# Designing a Minibinder Against a Cyprinid Galectin

The target was a galectin from Cyprinidae.

Target sequence: MAELSAVRHELVSIFIMKSAAETSLSAVPFCGGIRGAMRPGKKITIMGVVNADPDSFDISLTCGCGDVALDMCVRFEDREILRNACVSDSWGEEERSIPYFPFIAEQPFRLEIHCDHPRFRVLVDGHQLFDFYHRVTPLTAIDSIQISGSLTITKLN

Starting binder sequence: NLPPLEFASNEDRFEFFQFIINAHRDPKIRRGFSKETKRELRSYLRELLREGLSVSEAKKKYKAYVEEKANQ

Predicted starting complex, target first:
Amino acid sequence: MAELSAVRHELVSIFIMKSAAETSLSAVPFCGGIRGAMRPGKKITIMGVVNADPDSFDISLTCGCGDVALDMCVRFEDREILRNACVSDSWGEEERSIPYFPFIAEQPFRLEIHCDHPRFRVLVDGHQLFDFYHRVTPLTAIDSIQISGSLTITKLN
Amino acid sequence: NLPPLEFASNEDRFEFFQFIINAHRDPKIRRGFSKETKRELRSYLRELLREGLSVSEAKKKYKAYVEEKANQ
């Protein structure tokens, strides 16, 4: 009997901490606070449009202590997506395996970060792109999301 | 168990994370220093912030420290 929470994730509540235009979510760099806990059963959905002639963009989950729980760096020239974490001033092993590179210049995308018990699952346009096993504990330390680079945000929650 | 960093503003907080992420990917730092030295550089930046420096001032001192380490 599978838990419905494993199939159905709840959106986190995100509030604006920093945006290039205070009244617009479309502007990067963007920083949003996460209300409540980033824990198993929660997800974040990012809808955006890739810029023309993109070079790279970053999506990072960050902690008030100064740790980075997950940084994903999308690089267009190499068609790579680099993931790492910084815990107690130490960056870990970089992960880059993906089944495909889903980001296309000038095209919209829907990116979801699902928090499960052992790992984040990241999907783009409904297809699994990668897993990232948790390196930061407790997950409640994760309190913000930062987005910057060659994209425009159209929805974030 | 290090205490949480305290930032003067959301702008400082964003600037801090952008800086440490970009520094991690900087080829001059990645290839120019041992793993231990790179950890020391990151720790130095966080210590400056805990001492009460702004992110802008801490970045300046960090860059000078990196140059010092590179030149011995």

All structures and binding effects described here came from computational prediction, not from measurement.

## Trial 1: p.Ile20Val and p.Arg42Gly

The starting binder received p.Ile20Val and p.Arg42Gly; predicted target binding was enhanced. In binder helix 1, Ile20 had only grazed the target's Gly66, Val68 and Trp91, whereas the smaller Val20 settled against Trp91. In helix 3, Arg42 had lain against target Asp89 and Trp91 and hydrogen-bonded to the Asp89 backbone, but Gly42 scarcely reached Asp89. Binder Glu11 and Phe16 also lost packing.

Removing the long arginine may have let valine fit against the indole ring, although neither change was tested alone. Both were carried forward in the template, the best design so far.

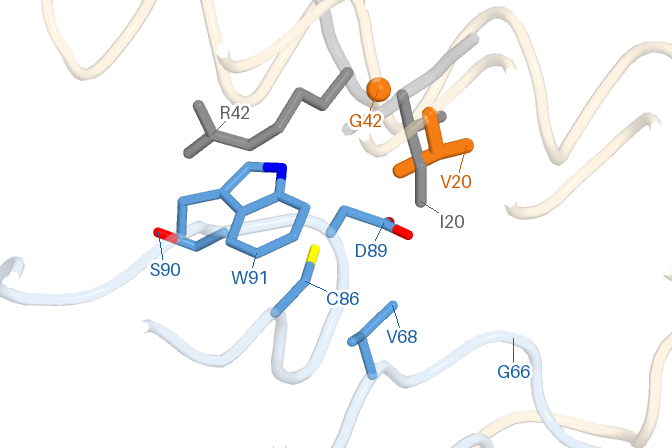
Changes p.Arg42Gly and p.Ile20Val near target Val68, Asp89 and Trp91, with old side chains gray, new ones orange and target residues blue. Each close-up shows one of several predicted models, with close polar atoms joined by dashes; the text counts only contacts that most of the models share.

## Trial 2: p.Phe16Gln

The binder with p.Phe16Gln was a far weaker predicted hit than the template. Phe16, in helix 1, had merely brushed target Gly66, and glutamine found no lasting contact. Elsewhere, binder Leu5 lost its packing against target Cys65, as did binder Val20 against target Trp91. The aromatic ring may therefore have supported neighboring interface residues in a way that a polar amide could not. Phe16 was retained.

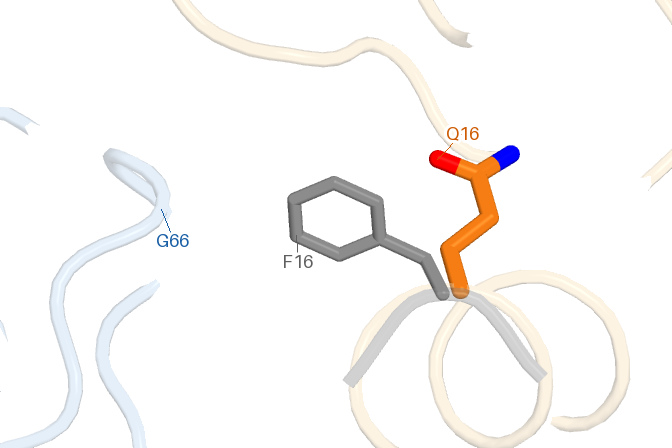
Change p.Phe16Gln beside target Gly66.

## Trial 3: p.Pro4Trp and p.His24Met

Together, p.Pro4Trp and p.His24Met seemed to diminish predicted affinity greatly. In the template, Pro4 of the N-terminal loop lightly touched target Gly64 and Cys65, while His24 of helix 1 hydrogen-bonded to target Asn84 and rested on Trp91. The variant could not be placed reliably, so its contacts were unknown. Either the bulk of tryptophan or the loss of histidine's polar ring could have been responsible, and both changes were discarded.

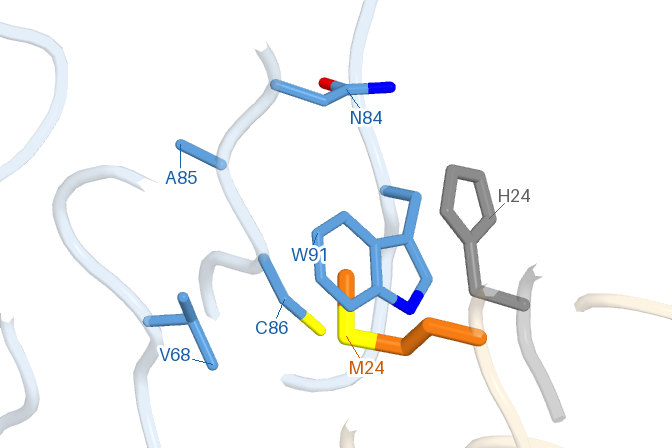
Change p.His24Met, overlaid on the template's pose, near target Asn84 and Trp91.

## Trial 4: p.Arg13Met and p.Arg25Glu

The changes p.Arg13Met and p.Arg25Glu left the modelled hold on the target far looser than the template's. Both arginines lay in helix 1. Arg13 had formed a salt bridge with target Asp143 and hydrogen bonds with Thr62 and Ser144; Arg25 had paired with target Asp58 and leaned on Cys73.

No dependable complex emerged. Removing one positive charge and reversing another probably suited these acidic sites poorly, though the effects could not be separated. The template stood.

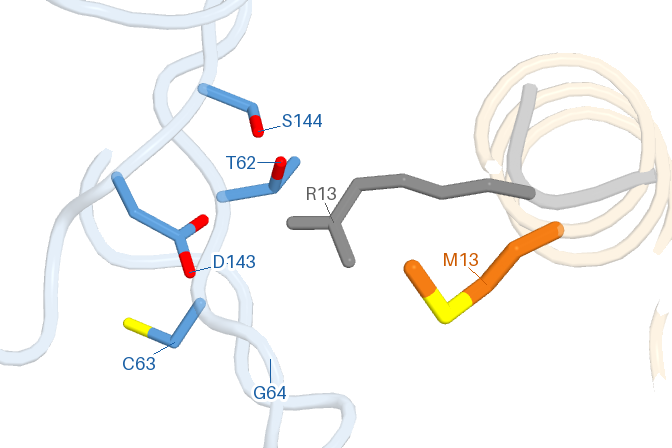
Change p.Arg13Met, overlaid on the template's pose, near target Thr62, Asp143 and Ser144.

## Trial 5: p.Arg25Trp

With p.Arg25Trp in place, computed binding was far weaker than for the template, and the binder's position became uncertain. This change isolated position 25. Tryptophan offered ample surface for packing near target Cys73, but no charge to pair with Asp58, suggesting that the site needed arginine's positive charge, its flexible reach, or both. Arg25 stayed.

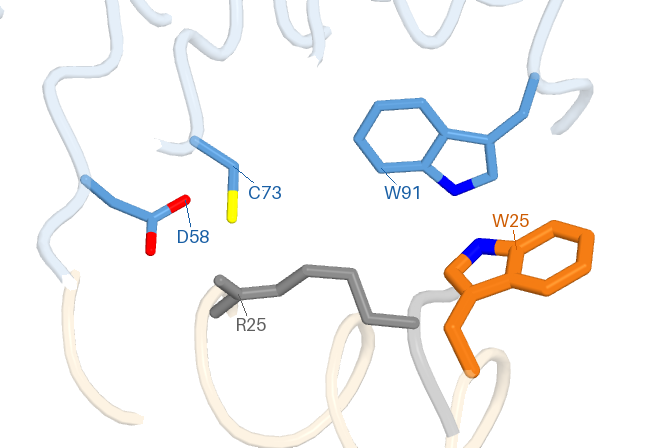
Change p.Arg25Trp, overlaid on the template's pose, near target Asp58, Cys73 and Trp91.

## Trial 6: p.Pro4Gln and p.Arg30Lys

The next mutant carried p.Pro4Gln and p.Arg30Lys; predicted target binding was enhanced. Where the binder's Pro4 had made only glancing contact, Gln4 packed against target Gly64 and hydrogen-bonded to the Cys65 backbone. In binder helix 2, Arg30 had formed a salt bridge with target Glu94, whereas Lys30 sat near the similarly charged target Arg96.

That exchange looked unfavorable, so glutamine, whose amide can bond to exposed backbone, was the likelier but unproven source of the gain. Both changes entered the template.

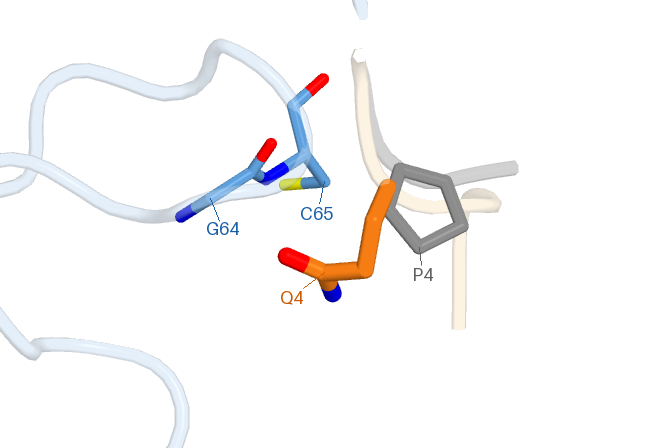
Change p.Pro4Gln beside target Gly64 and Cys65.

## Trial 7: p.Phe17Val and p.Arg25Ala

The binder with p.Phe17Val and p.Arg25Ala was predicted to be a much weaker hit than the template. Phe17, in helix 1, had covered target Thr62, Gly66 and Val68, while binder Arg25 had bridged to target Asp58 and Asp71 and touched Cys73. The variant had no trustworthy placement. The shorter side chains presumably gave up both packing and charge pairing, but the share of each was unknown. Neither was kept.

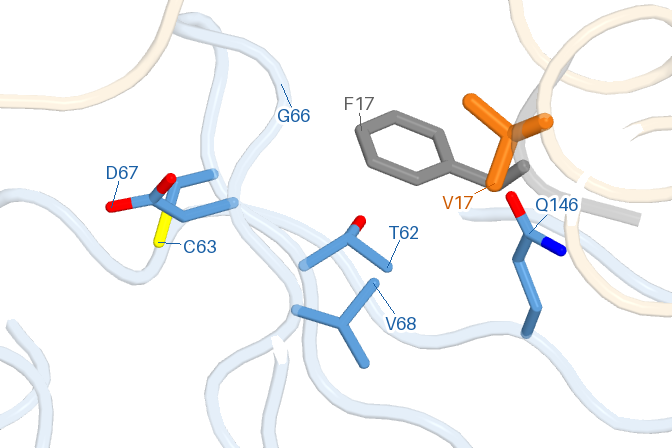
Change p.Phe17Val, overlaid on the template's pose, near target Thr62, Gly66 and Val68.

## Trial 8: p.Asn10Gln

The change p.Asn10Gln seemed to leave predicted affinity about intact. Asn10, at the start of binder helix 1, had rested against target Phe15; the longer Gln10 instead skimmed target Cys31 and Gly32. The Phe15 contact apparently mattered little, or the new contacts made up for it. With no clear gain, the template kept Asn10.

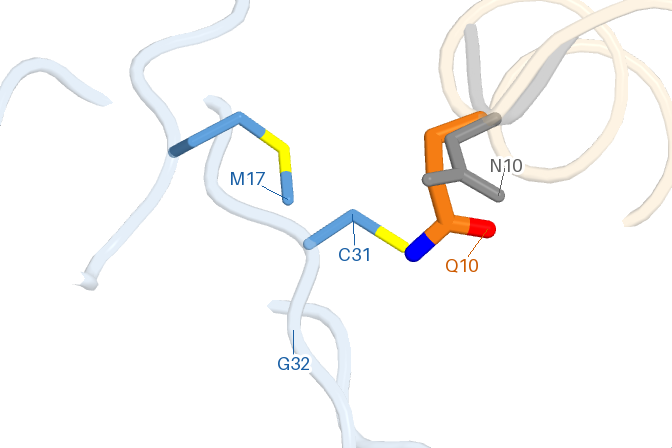
Change p.Asn10Gln, with the template overlaid on the new pose, near target Met17, Cys31 and Gly32.

## Trial 9: p.Asn10Glu and p.Phe14Glu

Introducing p.Asn10Glu and p.Phe14Glu left the predicted hold far looser than the template's, with no credible bound arrangement. Binder Asn10 had contacted target Phe15, and Phe14, a helical turn away, had spread across target Pro29, Cys31, Gln146 and Ser148. Carboxylates are costly to remove from water, so putting one in place of that ring was a plausible cause, although Glu10 may also have contributed. Both changes were dropped.

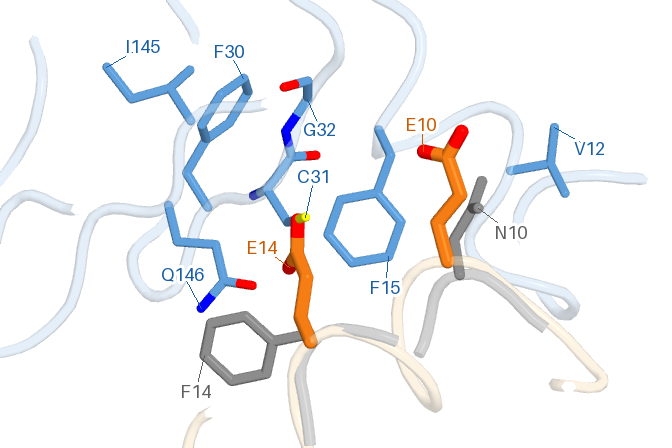
Changes p.Phe14Glu and p.Asn10Glu, overlaid on the template's pose, near target Phe15, Cys31 and Gln146.

## Trial 10: p.Leu49Val

With p.Leu49Val in place, predicted binding was stronger than for the template. Neither leucine nor valine at this helix 3 position made persistent contact with the target. Elsewhere, binder Leu2 gained packing against target Ser88, while hydrogen bonds were lost from binder Ser43 to target Asp89 and from binder Arg46 to the target's Gly66 backbone. The smaller side chain may have altered how the helices sat together, but the contacts did not explain the gain. Val49 joined the template.

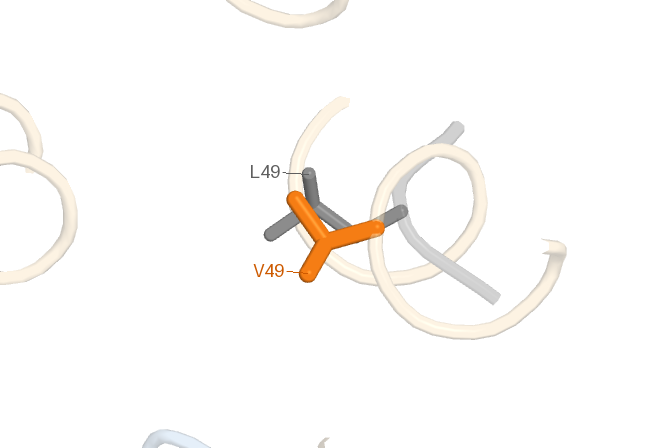
Change p.Leu49Val, with no target residue near enough to be drawn.

## Trial 11: p.Leu5Ala and p.Glu11Phe

This mutant combined p.Leu5Ala and p.Glu11Phe; computed target binding was greatly diminished. The binder's loop residue Leu5 had packed against target Cys65 and shared a backbone hydrogen bond with Gly64, while Glu11 of helix 1 had lain against target Leu11. No reliable complex was obtained. Alanine can still form backbone bonds, so lost leucine packing or a poorly accommodated Phe11 ring seemed more likely causes. The template was unchanged.

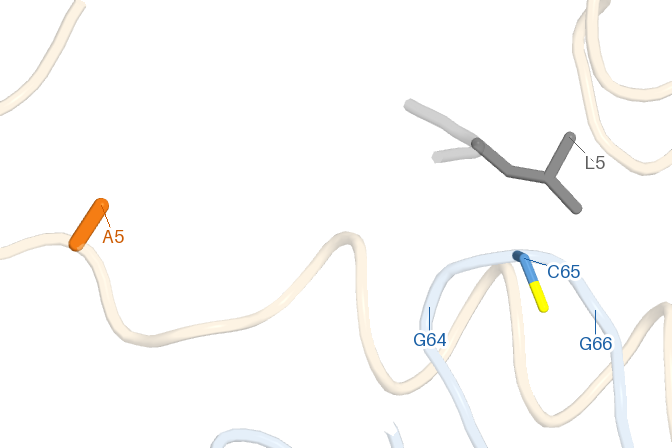
Change p.Leu5Ala, overlaid on the template's pose, beside target Gly64, Cys65 and Gly66.

## Trial 12: p.Phe14Asp and p.Phe17Tyr

The binder with p.Phe14Asp and p.Phe17Tyr was a far weaker modelled hit than the template and could not be positioned with confidence. Binder Phe14 had covered target Leu11, Pro29, Cys31, Gln146 and Ser148, and binder Phe17 had covered target Thr62, Gly66, Val68 and Gln146. Aspartate replaced a broad nonpolar surface with a charge, while tyrosine added a hydroxyl needing room and a bonding partner. Either could have disrupted packing, and neither was adopted.

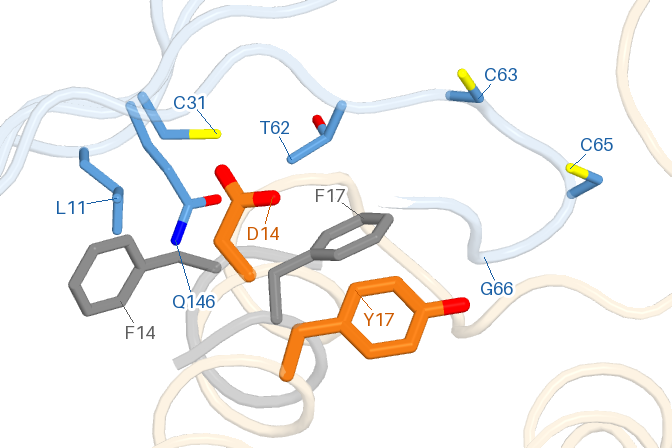
Changes p.Phe17Tyr and p.Phe14Asp, overlaid on the template's pose, near target Leu11, Cys31, Thr62 and Gln146.

## Trial 13: p.Leu2Met and p.Phe17Ile

The pair p.Leu2Met and p.Phe17Ile seemed to diminish expected affinity sharply, leaving the binding mode unresolved. Leu2, in the binder's loop, had nestled against target Cys65 and Ser88. Both replacements were hydrophobic, which suggested that shape mattered too: branched isoleucine may not have reproduced the flat ring over target Thr62, Gly66 and Val68. An effect of Met2 could not be excluded, and both changes were rejected.

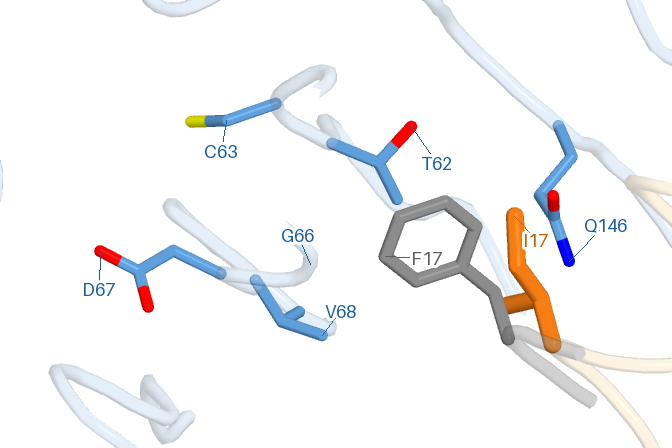
Change p.Phe17Ile, overlaid on the template's pose, near target Thr62, Gly66, Val68 and Gln146.

## Trial 14: p.Leu2Thr and p.Lys35Asn

The changes p.Leu2Thr and p.Lys35Asn left the computed hold looser than the template's. Binder Thr2 still met target Cys65 but no longer packed against Ser88. In helix 3, Asn35 lost the faint contact that lysine had made with target Trp91.

Binder Gln4 and Asn10 gained hydrogen bonds to the backbones of target Cys65 and Met17, respectively, and binder Leu5 gained packing against target Gly66. These additions apparently did not offset the losses, among which leucine's longer nonpolar reach may have counted. The template stood.

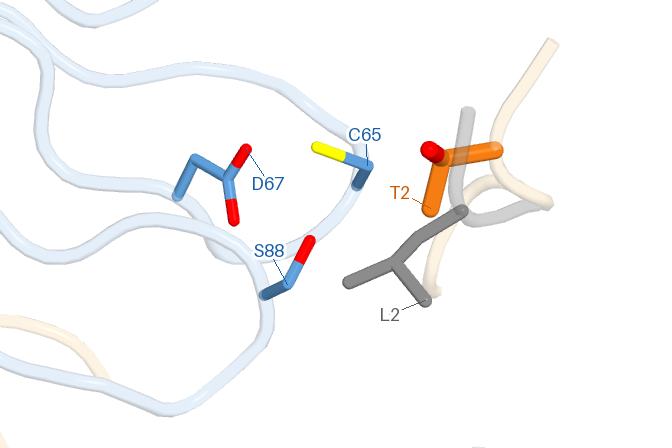
Change p.Leu2Thr near target Cys65, Asp67 and Ser88.

## Trial 15: p.Arg13Asn

With p.Arg13Asn in place, predicted binding was far weaker than for the template. Binder Arg13 had supplied a salt bridge to target Asp143 and a hydrogen bond to Ser144. The short, neutral asparagine made neither and only grazed target Met17 and Gln146. The binder also shifted, and its Phe14 lost packing against target Ser148. This isolated change suggested that arginine's length and charge helped keep helix 1 in register. Arg13 was retained.

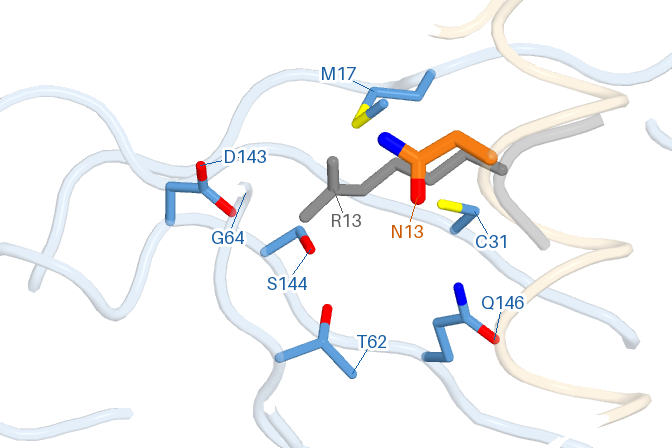
Change p.Arg13Asn near target Met17, Asp143, Ser144 and Gln146.

## Trial 16: p.Ser9Ala and p.Ser43His

The mutant bore p.Ser9Ala and p.Ser43His; modelled target binding was diminished. Binder position 9 had no stable target contact before or after. In helix 3, His43 kept serine's packing against target Asp89 and added a hydrogen bond to it, while binder Asn10 gained one to the target's Met17 backbone. The contacts thus did not explain the decline. Ser9, just before helix 1, might have capped that helix, which alanine's side chain cannot do. Neither change was kept.

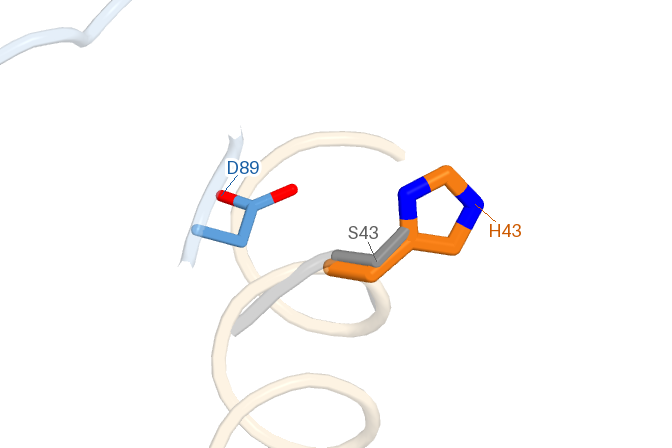
Change p.Ser43His beside target Asp89.

## Trial 17: p.Gln18Glu

The binder with p.Gln18Glu was a far weaker predicted hit than the template. Gln18, in helix 1, had hydrogen-bonded to target Ser148, and the variant yielded no convincing complex. Glutamate is almost the same size, but its charged carboxylate cannot donate a hydrogen bond. Loss of the donor, or an added negative charge facing an already acidic surface, may have accounted for the result. Gln18 stayed.

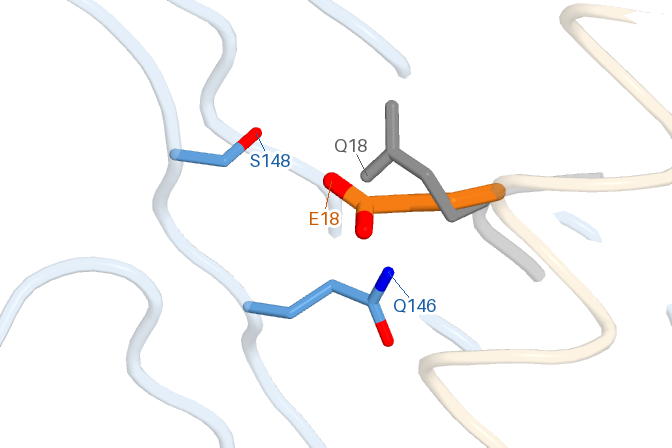
Change p.Gln18Glu, overlaid on the template's pose, near target Gln146 and Ser148.

## The resulting design

The best design overall was the template from trial 10, carrying p.Pro4Gln, p.Ile20Val, p.Arg30Lys, p.Arg42Gly and p.Leu49Val. It was predicted to bind far better than the starting binder, and its interface was modelled with confidence.

Final binder sequence: NLPQLEFASNEDRFEFFQFVINAHRDPKIKRGFSKETKRELGSYLRELVREGLSVSEAKKKYKAYVEEKANQ

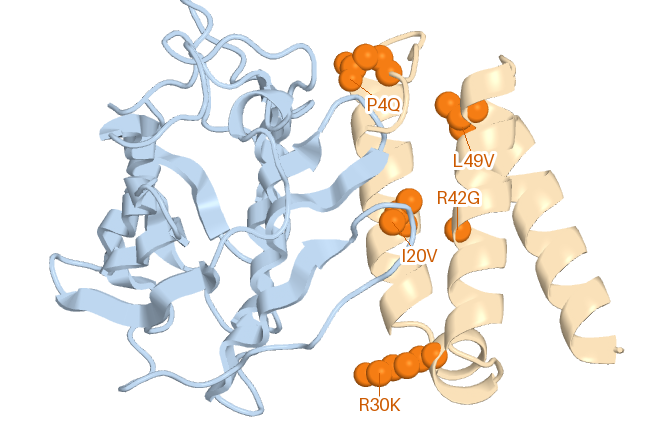
The whole final complex, with the target pale blue, the binder pale orange and side chains that differ from the start as orange spheres.

## What this target wants from a binder

The predictions favored an interface carried by binder helix 1. The clearest evidence, from single changes, supported long, positive side chains at 13 and 25, with Arg13 facing target Asp143 and Arg25 facing target Asp58 and Asp71. Single changes also supported a neutral amide at 18, opposite target Ser148, and phenylalanine at 16, despite its scant direct contact.

Phenylalanine appeared preferable at 14, over target Pro29 and Cys31, and at 17, over target Thr62, Gly66 and Val68, although both were changed only in combinations. Binder Val20, Ile21 and His24 gathered around target Trp91. On the flanks, binder Leu2, Gln4 and Leu5 held the target's Gly64–Cys65 loop, while Arg39, Ser43 and Arg46 of helix 3 met target Asp89. Away from the interface, valine was favored over leucine at 49.

The predictions argued against replacing the arginine at 13 or 25, placing an acid at 18, or exchanging Phe16 for polar glutamine. With less certainty, they also disfavored acids at 14, substitutes for Phe17, and shorter side chains in place of the loop leucines at 2 and 5.